The target is TPD1 protein homolog 1-like from Myrtoideae, or possibly one domain of it: MAVFSHRRLVLHGSSSECTNRDISISQSRDSSSSGIPQFIVQIVNTCAAPRCSPSGIHLHCGWFASARVVNPRRFKRLSYDDCLVNGGEALNPSQIVRFTYSNSFMYPLVFKYAKFC

The starting binder is a nanobody: QVQLVESGGGSVQAGGSLRLSCAASGSTSSIFLMGWYRQAPGKQRELVAAILDDGSTKYADFVKGRFTISRDNAKNTVYLQMNSLKPEDTAVYYCKALSARSLDSVDSDSYWGQGTQVTVSS

Backbone model:
């Protein structure tokens, strides 16, 4: 049960359900590259709640582009500032999406929306 | 094939500090995430902090800068330094590890420790 007047602060007798904050997005520069910079992206679901696996995960990504091909089942730009994670498939708490992209700069990749539980 | 052993729990007065440790053993080379979760009586288990193999960290909002997660790669051990403890932090703290099954799979295995009790009295 959810009380939507305080969407993230009011839970029925319990303190946690999966939310967008449980989708952790991290990037780091791959220091082993010697040409166009390469960036390693990791997207993981850190939620502890049972049976809650967000799907249709989209990120703000601007005009995301990569000089090297990124596996579109992992990550692809659908349109300006709209990138799809994991082909829209659910990301279970024991799953991680990892990929590398190449560009002269690091794109800000920020949660946009997903279908939760 | 991953075993997690927590230590460092105990009782402390409000405002005090504790340092939790979680040592991983077994098939540890594929671990990409280690973290701390907590569960108070009558509540669901919730994330406290996590650290990924690239060194990036994530903290729950309630931490508000009071806790720090760190990792010693040589010892396969993660730490949770807990400062400015409050009675609301009273819970069993569990270590979690996620281990990748393969390089090309999104699937992983999750492992949990047995938990260590943290009690903060006012």
């Amino acid at each position: 049960m959810a009380v939507f007047s305080h969407r993230r602060l009011v839970l029925h007798g319990s303190s946690s359900e999966c939310t967008n904050r449980d989708i952790s997005i991290s990037q780091s520069r791959d220091s082993s590259s010697s040409g166009i910079p390469q960036f390693i992206v990791q997207i993981v679901n850190t939620c502890a709640a049972p049976r809650c696996s967000p799907s249709g995960i989209h990120l703000h990504c601007g005009w995301f582009a990569s000089a090297r091909v990124v596996n579109p089942r992992r990550f692809k730009r659908l349109s300006y500032d709209d990138c799809l994670v994991n082909g829209g498939e659910a990301l279970n708490p024991s799953q991680i999406v990892r990929f590398t992209y190449s560009n002269s700069f690091m794109y800000p990749l920020v949660f946009k929306y997903a279908k939760f539980c | 094939q991953v075993q997690l052993v927590e230590s460092g729990g105990g009782s402390v007065q409000a405002g005090g500090s504790l340092r939790l440790s979680c040592a991983a053993s077994g098939s540890t080379s594929s671990i990409f995430l280690m973290g701390w979760y907590r569960q108070a009586p009558g509540k669901q288990r919730e994330l406290v902090a996590a650290i990924l193999d690239d060194g990036s960290t994530k903290y729950a909002d309630f931490v508000k800068g009071r806790f720090t997660i760190s990792r010693d790669n040589a010892k396969n051990t993660v730490y949770l330094q807990m400062n400015s403890l409050k009675p609301e932090d009273t819970a069993v703290y569990y270590c979690k590890a996620l281990s990748a099954r393969s390089l090309d799979s999104v699937d992983s295995d999750s492992y949990w420790g047995q938990g260590t009790q943290v009690t903060v009295s006012s």

Residues are numbered sequentially along each chain, without an antibody numbering scheme. The site spans target strands carrying Ser26, Gln42 and Arg98, and loops carrying Thr46, Arg74 and Ser94 to Ile96. The binder's CDR2 loop meets the strands, while CDR3 runs alongside the target's Ser94 to Ile96. All structures and effects on binding described here come from prediction, not from experiment.

What happens with serine in place of Asp104, tyrosine in place of Asp107 and alanine in place of Ser108, all in the binder's CDR3? The candidate ranks far worse, with no reliable pose. The original residues hydrogen-bond to the target's Arg74, Gln95 and Ser94, respectively. Alanine has no hydroxyl to offer, though any of these mutations could be responsible.

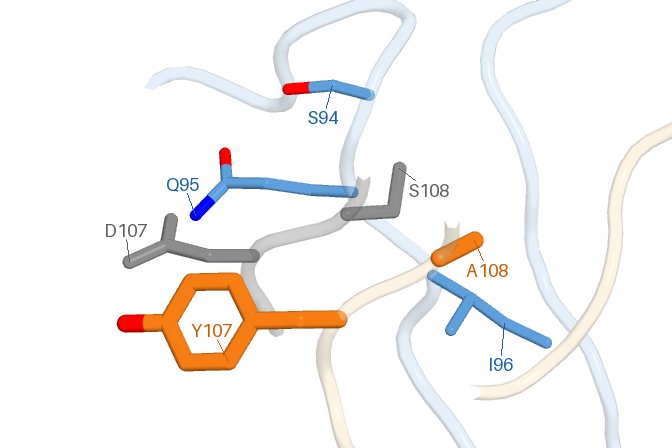
Tyrosine in place of Asp107 and alanine in place of Ser108 near the target's Ser94, Gln95 and Ile96, with old side chains gray, new ones orange and target residues blue. The close-ups each come from a single predicted structure, whose polar contacts are dashed; the description keeps to bonds found in a majority of the models.

How does the binder fare with threonine in place of Leu52, histidine in place of Leu98 and methionine in place of Ser105? Predicted affinity decreases sharply. Leu52 in CDR2 rests against the target's Gln42, while the other two, in CDR3, only graze the target. More polar replacements for the leucines may pack poorly, but no dependable pose shows this.

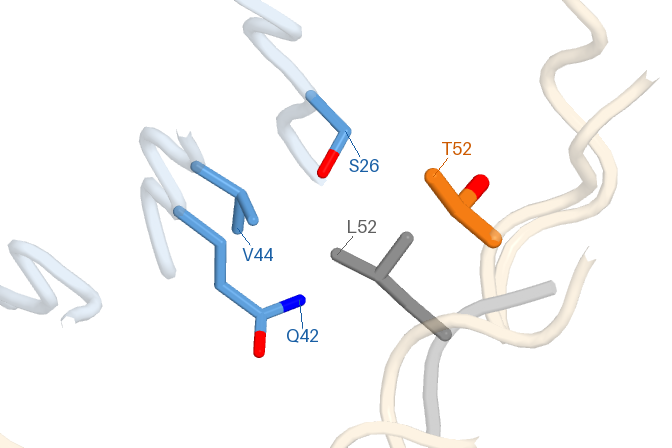
Threonine in place of Leu52, beside the target's Ser26, Gln42 and Val44.

What about histidine in place of Leu52 and arginine in place of Ser108? This ranks far worse, and its placement is uncertain. Serine's hydroxyl reaches the backbone of the target's Ser94, a short-range bond that long arginine seems ill suited to copy. Histidine also changes the surface offered to the target's Gln42.

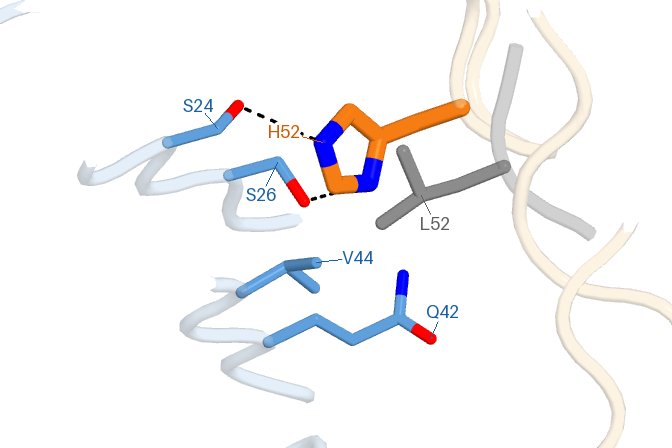
Histidine in place of Leu52, near the target's Ser24, Ser26, Gln42 and Val44.

Where do glycine in place of Asp53, glutamate in place of Asp54 and phenylalanine in place of Leu98 lead? They bring a large decrease in predicted affinity and no convincing pose. In CDR2, Asp53 hydrogen-bonds to the target's Gln42 and forms a salt bridge with its Arg98, which glycine's missing side chain cannot do. Glutamate may overreach Asp54's partners, the target's Ser26 and Gln42.

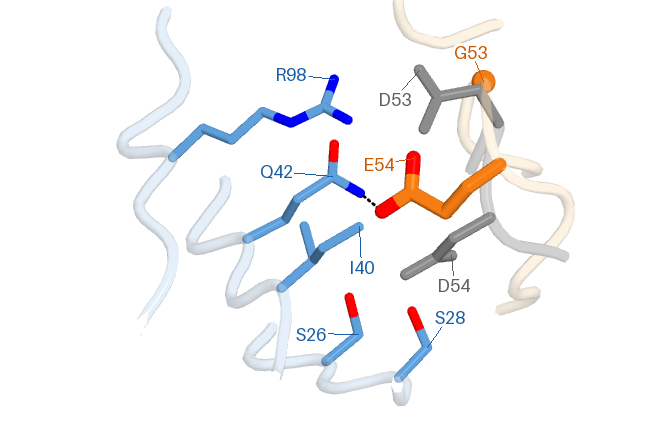
Glycine in place of Asp53 and glutamate in place of Asp54, near the target's Ser26, Gln42 and Arg98.

What follows from asparagine in place of Lys58 and tyrosine in place of Ser108? The ranking is far worse, and the binder finds no settled position. Lys58 in CDR2 reaches the backbone of the target's Arg21, perhaps too far for asparagine. Tyrosine keeps a hydroxyl, but holds it much farther out than serine does.

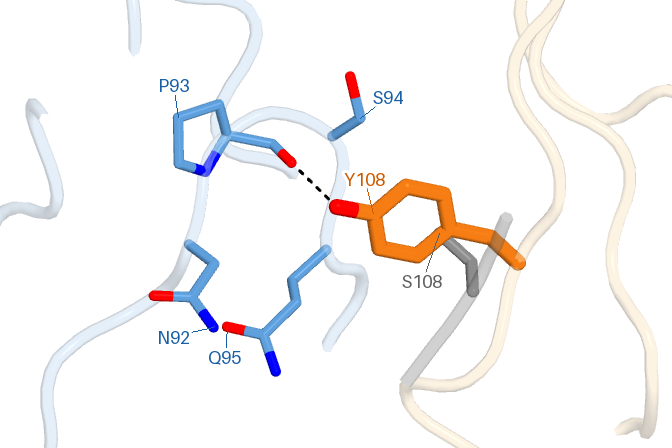
Tyrosine in place of Ser108, beside the target's Asn92 to Gln95.

And asparagine in place of Asp54 with proline in place of Ala100? Predicted affinity is essentially unchanged, so the starting design stays. Asn54 keeps the hydrogen bond to the target's Ser26 and leans on its Ser28, but loses the bond to Gln42. Proline, in CDR3, gives up alanine's faint touch on the target's Arg98. The charge at binder position 54 appears dispensable.

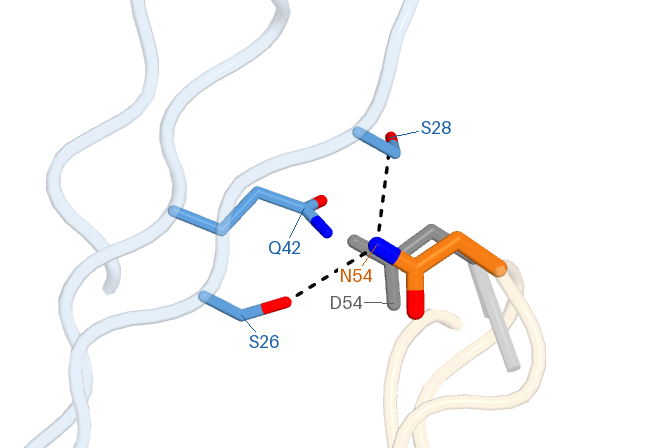
Asparagine in place of Asp54, with the target's Ser26, Ser28 and Gln42.

What comes of phenylalanine in place of Val106 and arginine in place of Ser108? The pair ranks far worse, without a trustworthy pose. Val106 nestles against the target's Arg74, Gln95 and Ile96, pairing backbones with Ile96. Extra bulk at either position might push this stretch of CDR3 away.

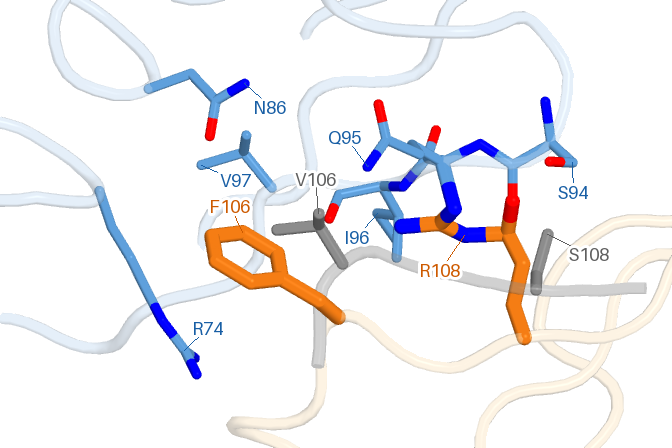
Phenylalanine in place of Val106 and arginine in place of Ser108, near the target's Arg74 and Ser94 to Val97.

How do glutamine in place of Asp54, asparagine in place of Ser105 and leucine in place of Ser108 compare? Predicted affinity decreases greatly, and the pose is unresolved. Glutamine lengthens the side chain facing the target's Ser26, and leucine removes the hydroxyl that bonds to its Ser94. Either could matter, as could the mutation of lightly engaged Ser105.

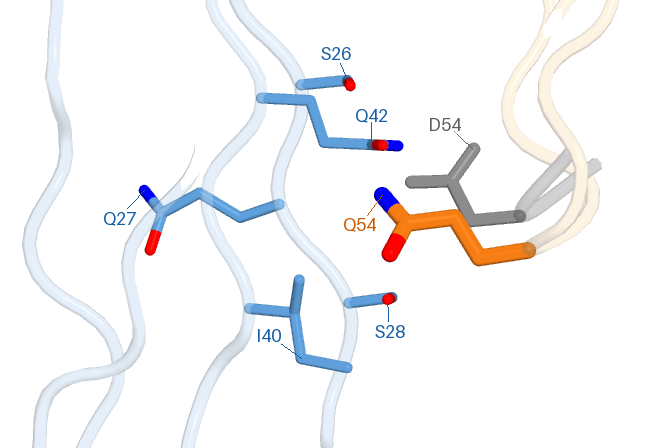
Glutamine in place of Asp54, near the target's Ser26, Ser28 and Gln42.

What is the effect of isoleucine in place of Leu33, asparagine in place of Leu98 and glutamine in place of Ser108? This candidate ranks far worse and cannot be placed reliably. Leu33 in CDR1 and Leu98 only brush the target around Val44, so their contacts explain little. Glutamine can hydrogen-bond, but may be too long to stand in for serine.

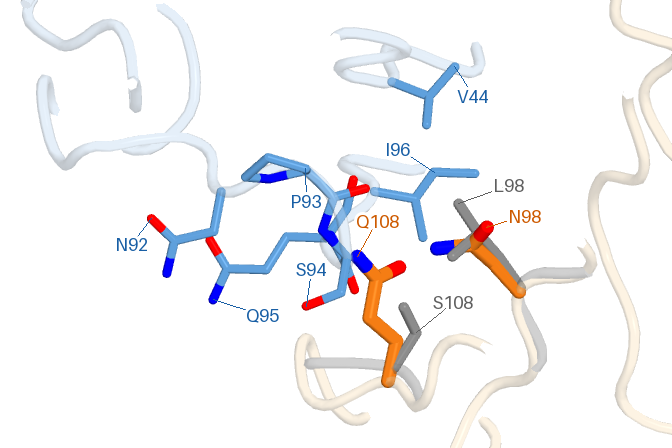
Asparagine in place of Leu98 and glutamine in place of Ser108, overlaid on the earlier pose near the target's Val44 and Asn92 to Ile96.

What do tyrosine in place of Asp53 and tyrosine in place of Lys96 do? A steep decrease in predicted affinity results, with no credible pose. Tyrosine cannot supply Asp53's negative charge to the target's Arg98. Lys96, at the base of CDR3, hardly meets the target's Cys47 and Pro93, leaving its role unclear.

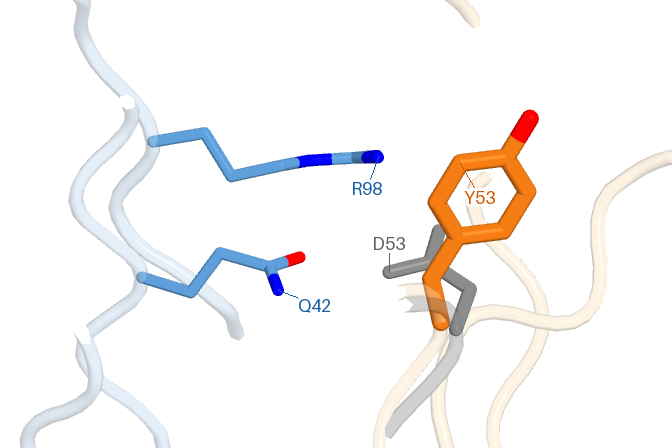
Tyrosine in place of Asp53, overlaid on the earlier pose beside the target's Gln42 and Arg98.

How about tyrosine in place of Leu98 and phenylalanine in place of Val106? The result ranks far worse and has no well-defined pose. Both mutations put rings where aliphatic side chains were, which may crowd the target's loop from Pro93 to Ile96.

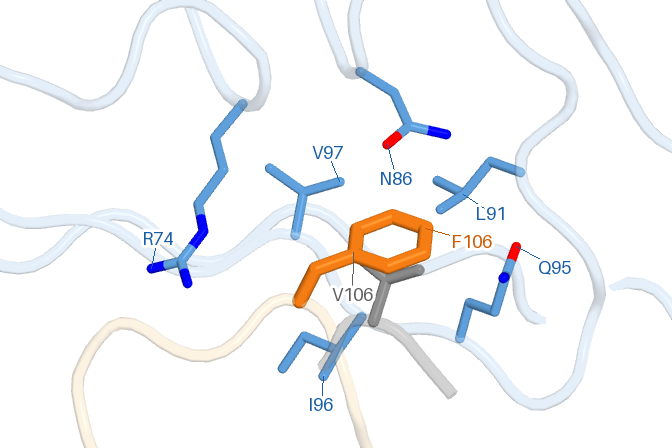
Phenylalanine in place of Val106, among the target's Arg74, Gln95, Ile96 and Val97.

What changes with threonine in place of Phe32, phenylalanine in place of Leu98 and histidine in place of Ser108? Predicted affinity decreases. Phe32 in CDR1 packs against the target's Ile96, which threonine only skims. Phe98 and His108 now touch Ile96, but position 108 loses its hydrogen bonds to the target's Ser94, and the binder's Val106 slips off Ile96. The new packing apparently fails to repay these losses.

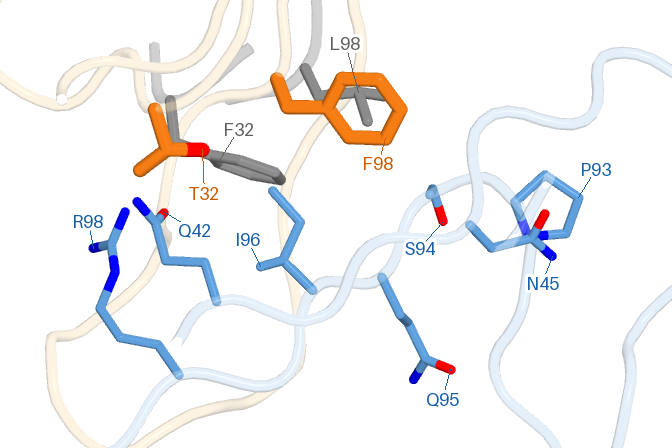
Threonine in place of Phe32 and phenylalanine in place of Leu98, near the target's Gln42, Pro93, Ser94 and Ile96.

What of isoleucine in place of Leu98, glycine in place of Ser105 and tyrosine in place of Asp107? Together they rank worse. Ile98 meets the target's Ser94, while Gly105 and Tyr107 pair backbones with its Arg98 and Ile96, suggesting that CDR3 has slid along the target. Hydrogen bonds from binder positions 54, 104 and 107 to the target's Gln42, Arg74 and Gln95 disappear.

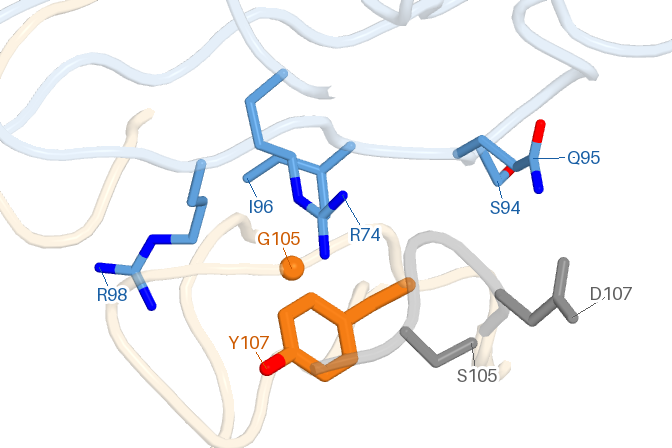
Glycine in place of Ser105 and tyrosine in place of Asp107, near the target's Arg74, Gln95, Ile96 and Arg98.

How does the design respond to asparagine in place of Asp54, tyrosine in place of Ala100 and valine in place of Leu103? Predicted affinity increases greatly, and all three mutations carry forward in the best design so far. Tyr100 packs against the target's Arg98 and hydrogen-bonds to it, where alanine scarcely reached. Aromatic rings suit arginine's flat, charged end. Val103 grazes the target's Arg74 and Arg98, and Asn54 trades its hydrogen bonds for packing on the target's Ser26.

The pose also shifts: the binder's Phe32 reaches Val44, its Leu52 moves from Gln42 to Thr46, and its Lys58 forms a salt bridge with Asp22. Tyr100 is a plausible contributor, but no mutation is tested alone.

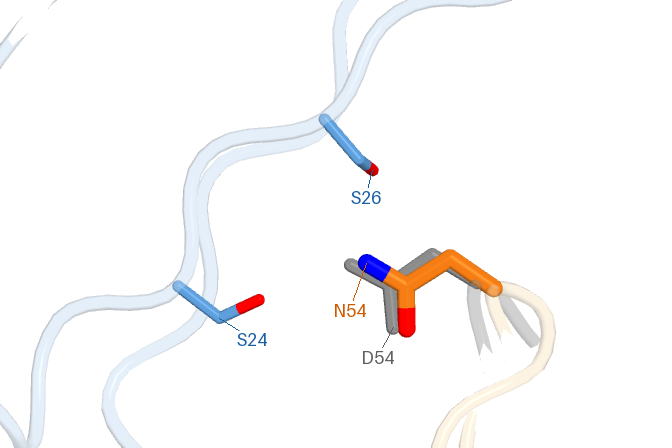
Asparagine in place of Asp54 near the target's Ser24 and Ser26, with the old binder overlaid on the new pose.

From there, what happens with glutamate in place of Tyr100, phenylalanine in place of Asp104 and isoleucine in place of Val106? The candidate ranks about level with the best design so far and is not kept. Glu100 forms a salt bridge with the target's Arg98, while Phe104 and Ile106 preserve backbone bonds to its Arg74 and Ile96. The pose shifts, gaining target contacts at the binder's framework Tyr37 but losing some at Phe32, Leu52 and Asn54. These changes may offset one another.

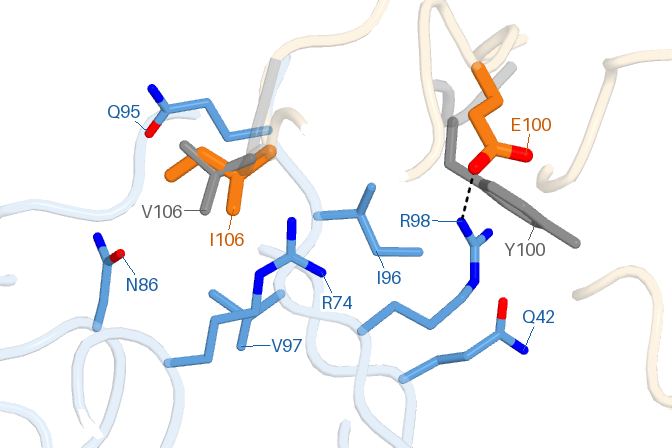
Glutamate in place of Tyr100 and isoleucine in place of Val106, near the target's Arg74 and Gln95 to Arg98.

What about glycine in place of Ser105, alanine in place of Val106 and tryptophan in place of Ser108? They rank far worse than the best design so far, leaving the pose in doubt. Alanine offers less surface to the target's Arg74, Gln95 and Ile96, tryptophan is unlikely to reproduce serine's bond to Ser94, and glycine may loosen the loop.

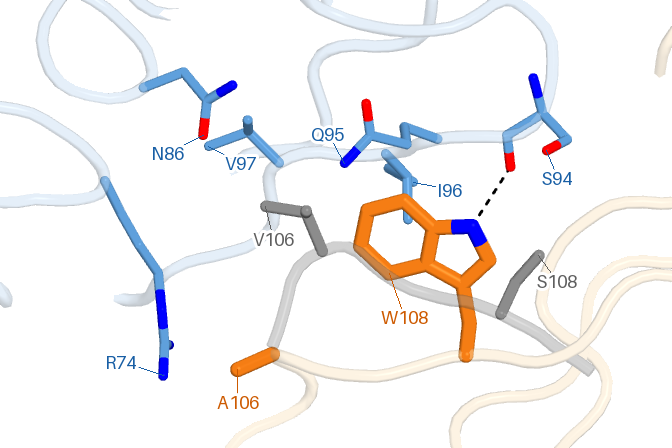
Alanine in place of Val106 and tryptophan in place of Ser108, near the target's Arg74 and Ser94 to Val97.

What results from leucine in place of Ser56 and tryptophan in place of Tyr100? Predicted affinity increases, and both mutations are kept. Trp100 packs against the target's Arg98 without tyrosine's hydrogen bond, so a broad ring may be enough. Leu56 in CDR2, like serine before it, only brushes the target's Ser24. The binder's Asn54 gains a hydrogen bond to Ser24, and its Asp104 packs against the target's Asn71 and Arg74. The two mutations' shares cannot be separated.

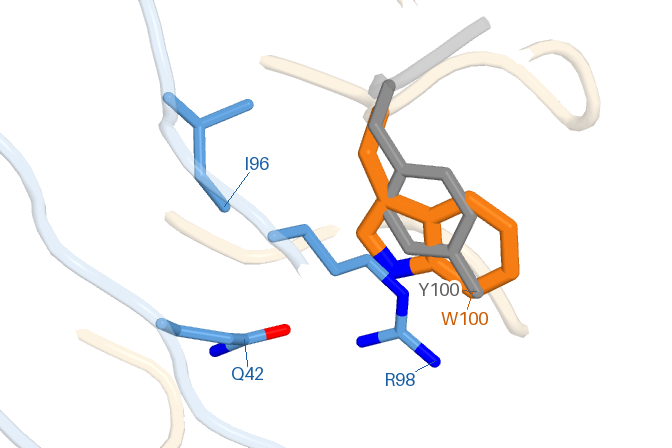
Tryptophan in place of Tyr100, beside the target's Gln42, Ile96 and Arg98.

This is the best design overall, carrying Asn54, Leu56, Trp100 and Val103 and ranking far better than the start: QVQLVESGGGSVQAGGSLRLSCAASGSTSSIFLMGWYRQAPGKQRELVAAILDNGLTKYADFVKGRFTISRDNAKNTVYLQMNSLKPEDTAVYYCKALSWRSVDSVDSDSYWGQGTQVTVSS

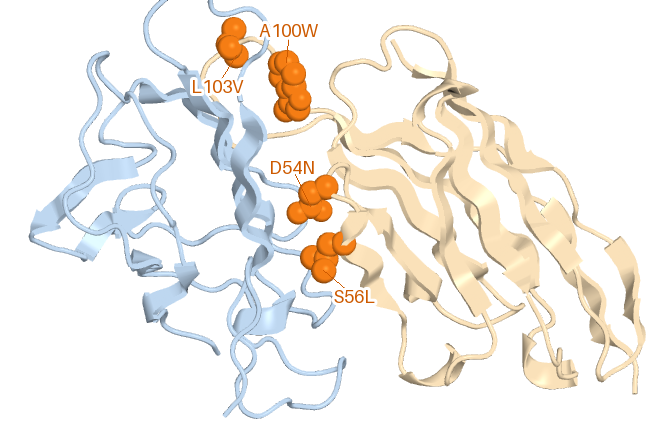
The final complex, with the target pale blue, the binder pale orange and side chains that differ from the start as orange spheres.

Against this target, the predictions favor a CDR3 that lies closely along the target's Ser94 to Ile96. On the binder, that means valine or isoleucine at 106, Asp107 bonding to Gln95, and a small hydroxyl at 108 for Ser94's backbone. Binder position 100 should engage the target's Arg98, with an aromatic ring in the best designs, though glutamate appears tolerated. Asp104 pairs with the target's Arg74 but seems replaceable.

Elsewhere, the favored binder has hydrophobic Phe32 and Leu52 over the target's Val44, Thr46 and Ile96, short polar residues at 53 and 54 for its Gln42, Ser24 and Ser26, and positive Lys58 for its Asp22. The predictions discourage replacing the binder's Leu52, Asp53, Leu98, Asp107 or Ser108, lengthening residue 54, or putting phenylalanine or alanine at 106. Since these mutations always come in combination, each warning remains an inference.